# Mutating a nanobody against a Bacteroidota sigma factor domain protein

The target is an RNA polymerase sigma factor 70 region 4 type 2 domain-containing protein from Bacteroidota.

Target sequence: MRRSFLLPKKSSSFVIGERTFPSVKNMEKNLDSEIWQRFINGDEKAFSYIFDTCHLQLFEYGQRFTSDENLVLDSIQDLFFELARKREKLSPTDNILFYLLKSLRLKIFNNLRKVRNIDSDIQADQVDEFRLDYSTEVDSEEKELKLDRLAEAINQLPPRQKETIYLKFYKNLSNAEVAEVMQVNYQSVGNSIQKAIQKLKAILDSDSIILFFQTRIR

Starting nanobody: DVQLVESGGGLVQAGGSLRLSCAASGFTFSNSYMYWGRQAPGKGREWVSGIDSYGIATAYASSVKGRFTISRDNAKNTLYLQMNNLKPEDTALYYCARTKFRGSSTDDEYWGQGTQVTVSS

Numbering is sequential along each chain, with no antibody scheme. Target residues are always labelled "target", and all others belong to the binder.

The site is mostly helical. CDR2 lies against target Leu31, Ile35 and Tyr49, while Arg102 in CDR3 forms a salt bridge with target Asp32. Framework residues, including Trp47 and Trp111, cover a loop around target Phe21. Every structure and binding outcome here is computed, not measured.

Each variant is compared with its parent, the best design so far.

## p.Tyr54Val and p.Ala57Trp

The predicted call on p.Tyr54Val with p.Ala57Trp is much weaker binding. In the parent's CDR2, Tyr54 rests on target Tyr49 and hydrogen-bonds to target Asp52, while Ala57 nestles against target Leu31, Glu34 and Ile35. The variant has no reliable pose. Ring loss and crowding are both plausible causes.

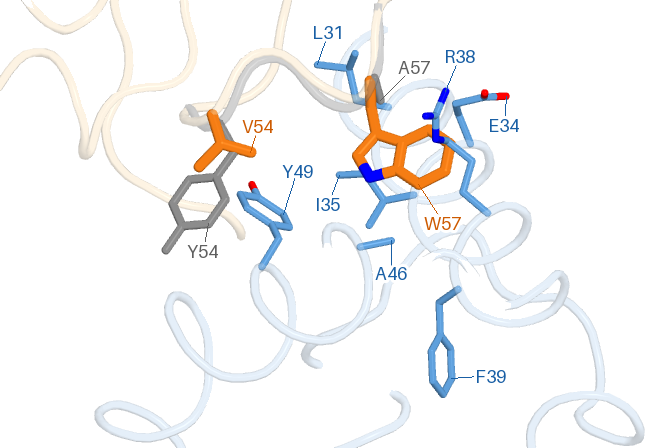
p.Tyr54Val and p.Ala57Trp on the parent's pose near target Leu31, Ile35 and Tyr49, with old side chains gray, new ones orange and target residues blue. In every panel, a dashed line is a polar contact in that particular model; the text follows the consensus of the predictions, so the two can differ.

## p.Glu109Val

With p.Glu109Val, the modelled binder appears to bind more tightly. Glu109 in CDR3 only grazes target Val24, and valine makes no lasting contact. The benefit may be indirect: the pose shifts, adding backbone hydrogen bonds from Tyr54 to target Lys45 and Gly103 to target Glu28. This becomes the parent.

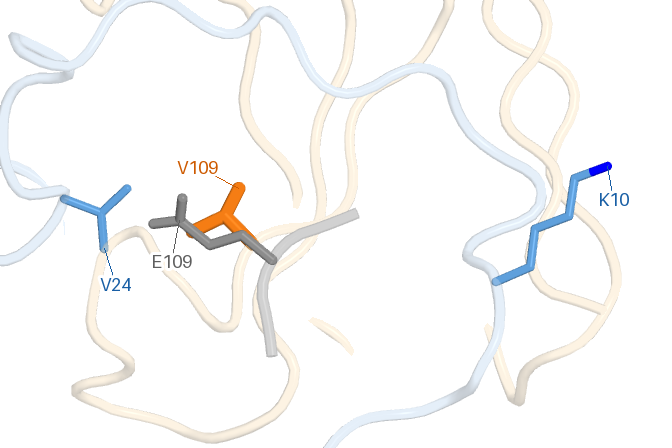
p.Glu109Val beside target Lys10 and Val24.

## p.Tyr54Ser

According to the model, p.Tyr54Ser likely diminishes binding. Tyrosine lies against target Lys45, Tyr49 and Asp52, whereas serine just brushes target Tyr49. Losing that packing and its hydrogen bonds, with little in return, probably explains the drop.

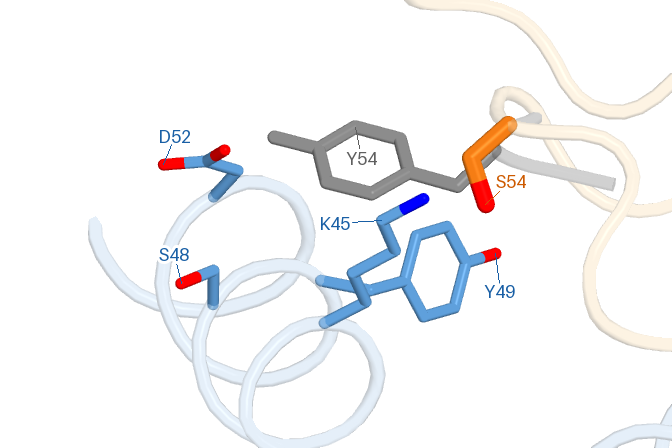
p.Tyr54Ser beside target Lys45, Tyr49 and Asp52.

## p.Tyr54Asn and p.Thr99Ile

Apply p.Tyr54Asn and p.Thr99Ile, and binding is expected to fall sharply. The pair replaces both the CDR2 ring and a CDR3 threonine that touches target Val24. No dependable pose emerges, and the two effects cannot be separated.

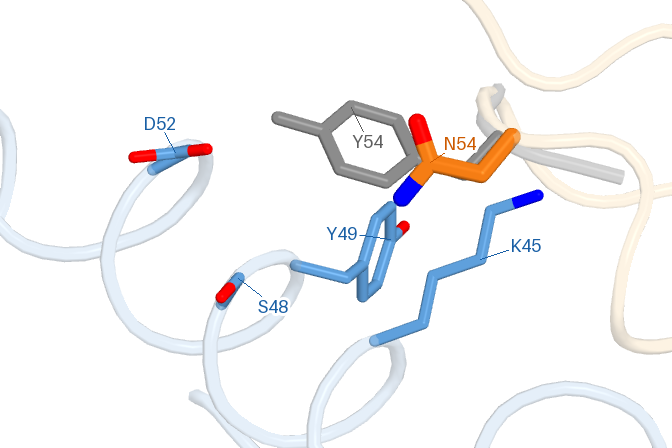
p.Tyr54Asn on the parent's pose near target Lys45, Tyr49 and Asp52.

## p.Ser32Tyr and p.Phe101Glu

The outcome of p.Ser32Tyr with p.Phe101Glu is a predicted gain in binding. Position 32 in CDR1 has no stable contact before or after, and position 101 in CDR3 gives up a faint one with target Glu28.

The binder resettles: Lys100 pairs with target Glu28, Tyr35 meets target Val24 and Trp47 meets target Met27, though Arg102 loses its salt bridge. This rearrangement may account for the gain. Both mutations carry forward.

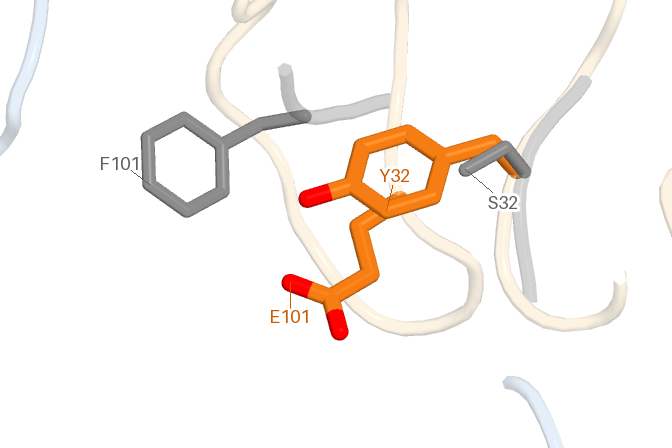
p.Ser32Tyr and p.Phe101Glu with the old binder on the new pose and no target residue close enough to draw.

## p.Tyr54Val and p.Ala57Lys

For p.Tyr54Val with p.Ala57Lys, the prediction is greatly reduced binding. The model cannot place this variant with confidence. Lysine may fit poorly where alanine meets target Leu31 and Ile35, but the Tyr54 ring is gone too.

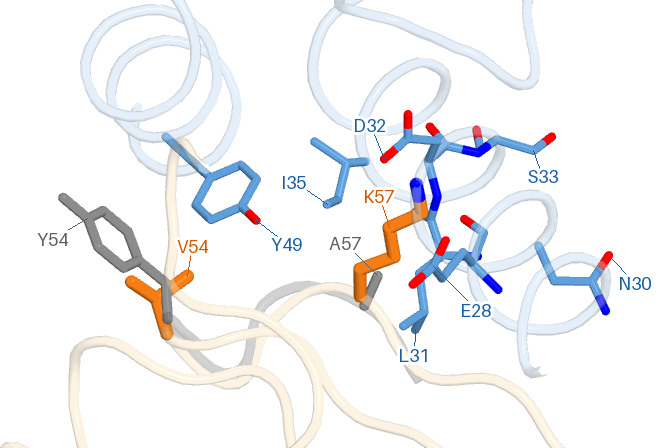
p.Tyr54Val and p.Ala57Lys on the parent's pose near target Leu31, Ile35 and Tyr49.

## p.Ile56Tyr

With p.Ile56Tyr, the binder is predicted to hold less tightly. Ile56 in CDR2 fits among target Ile35, Lys45, Ala46 and Tyr49. Tyrosine gains hydrogen bonds to target Asp43 and, through the backbone, target Arg38, but leaves target Ile35 and Tyr49. The polar gains apparently fail to repay the lost packing.

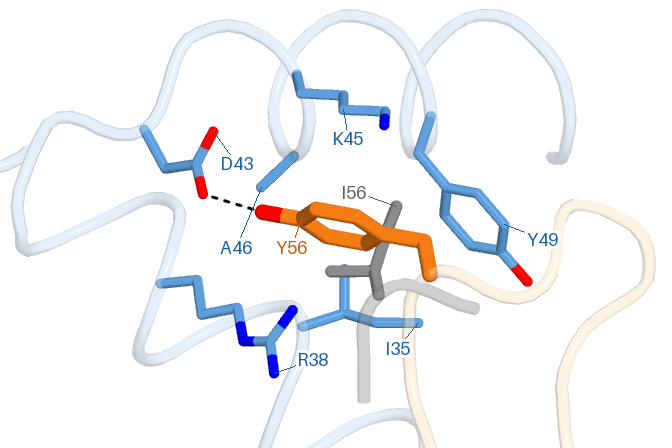
p.Ile56Tyr among target Ile35, Arg38, Asp43 and Tyr49.

## p.Ile56Phe

The model says p.Ile56Phe likely weakens binding a great deal. Phenylalanine also loses target Ile35 and Tyr49, and it has no hydroxyl to offer target Asp43. Backbone hydrogen bonds at Tyr54 and Thr58 disappear as well, suggesting that shape matters here alongside hydrophobicity.

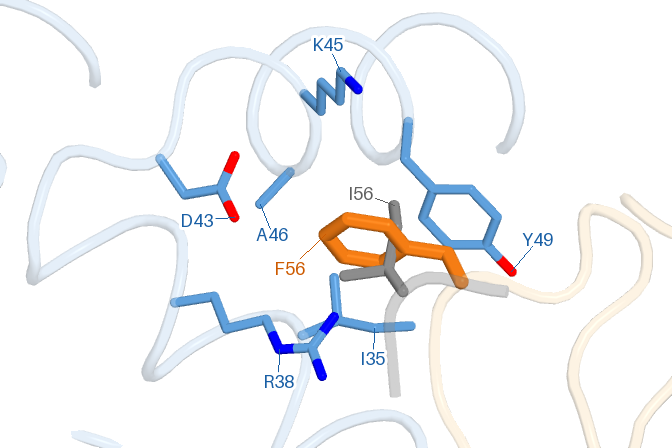
p.Ile56Phe among target Ile35, Arg38, Lys45 and Tyr49.

## p.Asp52Thr and p.Tyr54Glu

If p.Asp52Thr and p.Tyr54Glu go in together, predicted binding stays about flat. Position 52 in CDR2 trades target Ile35 and Tyr49 for target Leu31, and Glu54 finds no steady partner. The shifted pose restores the Arg102 salt bridge to target Asp32 and brings Tyr35 onto target Leu31, perhaps offsetting the missing ring. The parent stays.

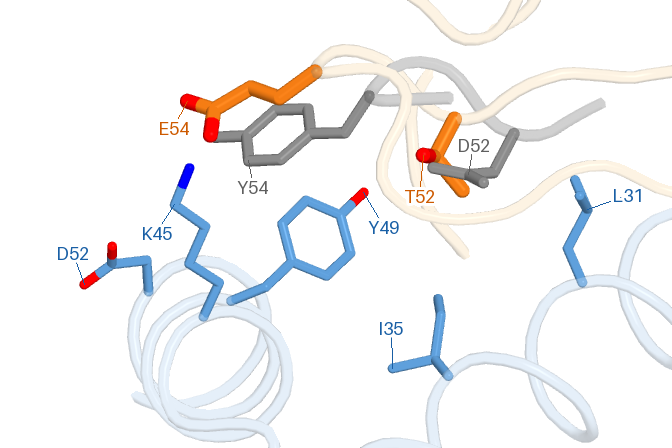
p.Asp52Thr and p.Tyr54Glu near target Leu31, Ile35 and Tyr49.

## p.Asp52Leu

The computed verdict on p.Asp52Leu is a large reduction in binding. Aspartate sits against target Ile35 and Tyr49, which might seem to invite leucine, yet no convincing pose results. The space may be too tight, or the loop may need a polar group here.

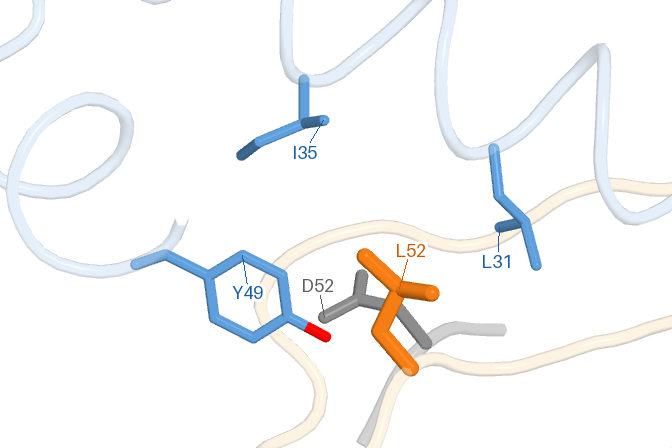
p.Asp52Leu beside target Leu31, Ile35 and Tyr49.

## p.Ser53Ile and p.Ala57Asp

With p.Ser53Ile and p.Ala57Asp, modelled binding appears far weaker. Ser53 only skims target Tyr49 in the parent, and the variant's pose is uncertain. Asp57 would put a negative charge near target Glu34 and nonpolar side chains, a plausible penalty, although Ile53 could contribute.

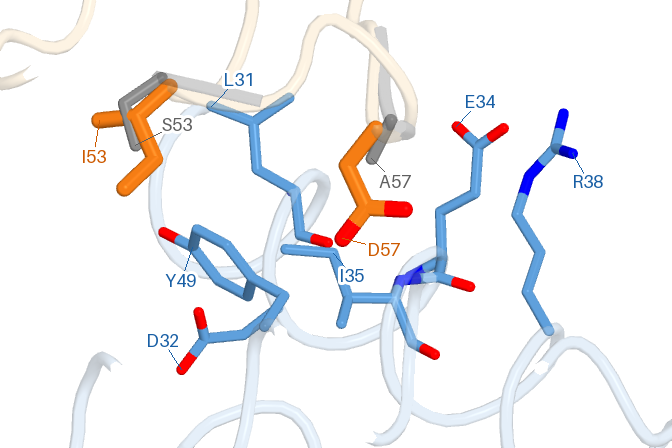
p.Ser53Ile and p.Ala57Asp on the parent's pose near target Glu34, Ile35 and Tyr49.

## p.Ile56Asn

Going by the model, p.Ile56Asn likely cuts binding severely. Asparagine makes a backbone hydrogen bond to target Arg38 but loses all of isoleucine's packing, and Tyr54 and Thr58 lose their backbone bonds. Together with the aromatic replacements, this points to a preference for a branched aliphatic side chain.

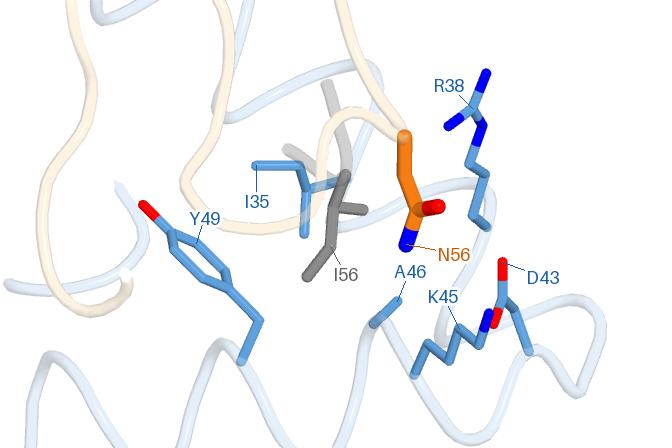
p.Ile56Asn among target Ile35, Arg38, Ala46 and Tyr49.

## p.Asp52Thr and p.Arg102Gly

Introduce p.Asp52Thr and p.Arg102Gly, and predicted binding drops steeply. Thr52 keeps target Ile35 and Tyr49 and adds target Leu31, but glycine abandons arginine's contacts with target Tyr49 and Thr53. That makes Gly102 a reasonable suspect, though it is not tested alone.

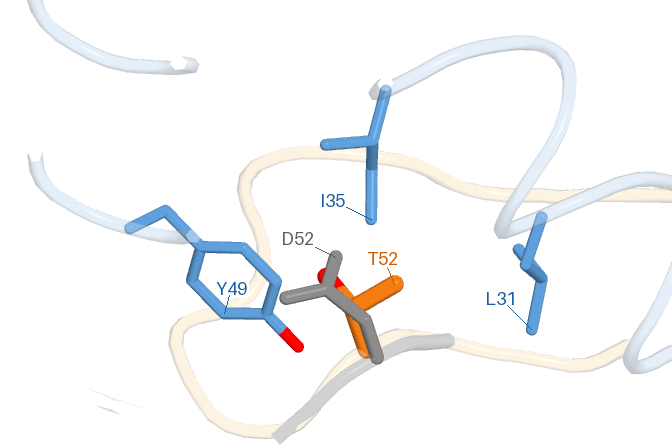
p.Asp52Thr with the old binder on the new pose, near target Leu31, Ile35 and Tyr49.

## p.Gly50Thr and p.Tyr54Leu

The result of p.Gly50Thr with p.Tyr54Leu is a large predicted loss of binding. Gly50 in CDR2 lightly touches target Met27 and Leu31, so threonine may crowd that spot, while leucine lacks tyrosine's ring and hydroxyl. Without a trustworthy pose, the cause stays open.

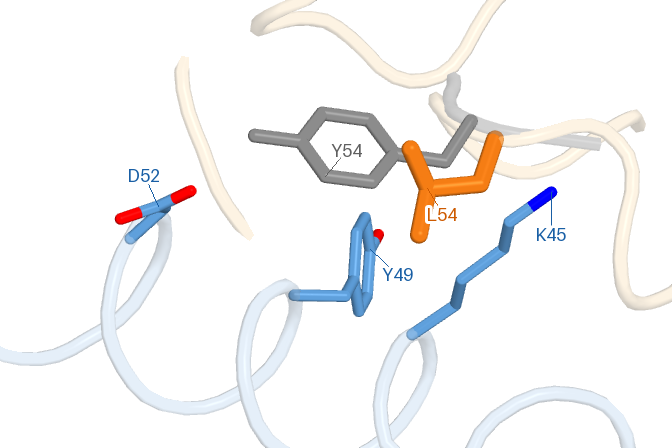
p.Tyr54Leu beside target Lys45, Tyr49 and Asp52.

## p.Tyr33Lys and p.Tyr54Trp

The predicted call on p.Tyr33Lys with p.Tyr54Trp is enhanced binding. Position 33 in CDR1 exchanges contacts with target Leu31 and Tyr49 for a salt bridge to target Glu28, taking over from Lys100. Trp54 loses tyrosine's hydrogen bonds but spreads its larger ring across target Lys45, Ser48, Tyr49 and Asp52.

In the adjusted pose, Glu101 hydrogen-bonds to target Tyr49. Either mutation could drive the gain, and both carry forward.

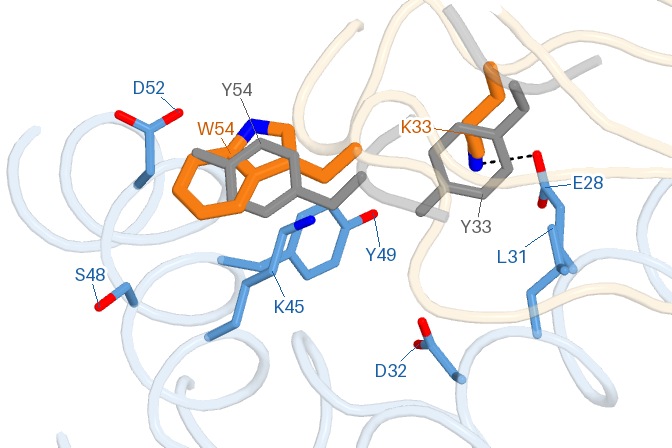
p.Tyr33Lys and p.Tyr54Trp with target Glu28, Lys45, Ser48, Tyr49 and Asp52.

## p.Asp52Thr and p.Ala57Val

With p.Asp52Thr and p.Ala57Val, the binder is expected to bind less tightly. Both positions keep their neighbours, with Thr52 adding target Leu31 and Val57 adding target Arg38. However, the pose moves: Lys33 switches from target Glu28 to target Asp32, Trp47 leaves target Met27, and Glu101 loses its hydrogen bond. The extra local packing seems to come at a cost elsewhere.

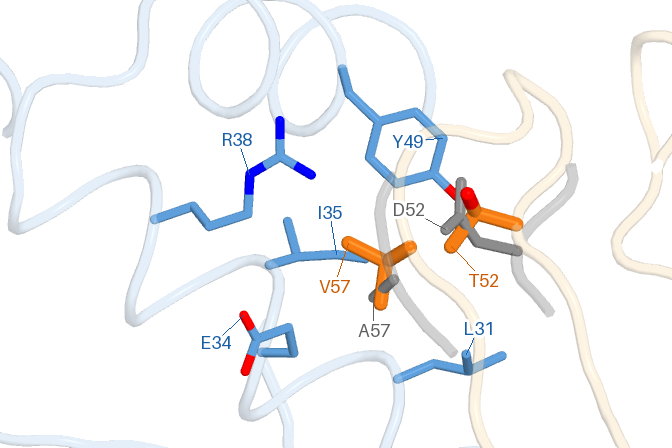
p.Asp52Thr and p.Ala57Val near target Leu31, Ile35, Arg38 and Tyr49.

## The resulting design

The best design carries p.Ser32Tyr, p.Tyr33Lys, p.Tyr54Trp, p.Phe101Glu and p.Glu109Val. It is predicted to bind far better than the start, with a confidently modelled interface.

Final sequence: DVQLVESGGGLVQAGGSLRLSCAASGFTFSNYKMYWGRQAPGKGREWVSGIDSWGIATAYASSVKGRFTISRDNAKNTLYLQMNNLKPEDTALYYCARTKERGSSTDDVYWGQGTQVTVSS

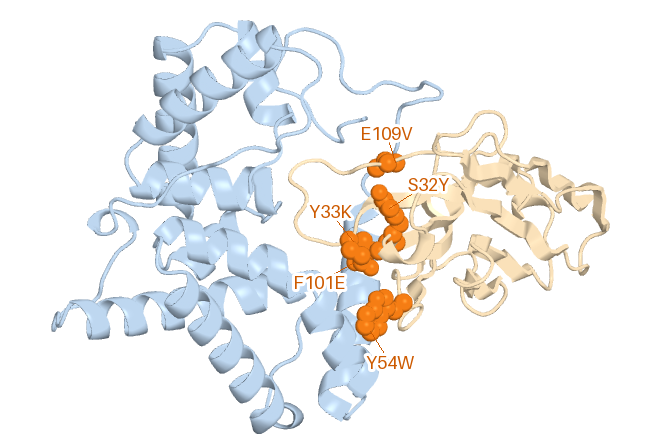
The whole final complex, with the target pale blue, the binder pale orange and side chains that differ from the start as orange spheres.

## What this target wants

The predictions favor a closely fitted CDR2 against target Leu31, Ile35 and Tyr49: a short polar residue at 52, isoleucine at 56 and alanine at 57. A broad aromatic suits position 54, although the Thr52 and Glu54 pair shows that another pose can do without it.

Around this core, they favor positive charges facing the target's acids, with Lys33 at target Glu28 and Arg102 at target Asp32. Glu101 bonds to target Tyr49, and Asp108 pairs with target Arg216. The aromatic Tyr35, Trp47 and Trp111 cover target Phe21, Pro22, Val24 and Met27.

The predictions argue against leucine at 52, serine at 54, and tyrosine, phenylalanine or asparagine at 56. Enlarging Ala57 or removing the Arg102 side chain also looks risky, though that evidence comes only from paired mutations.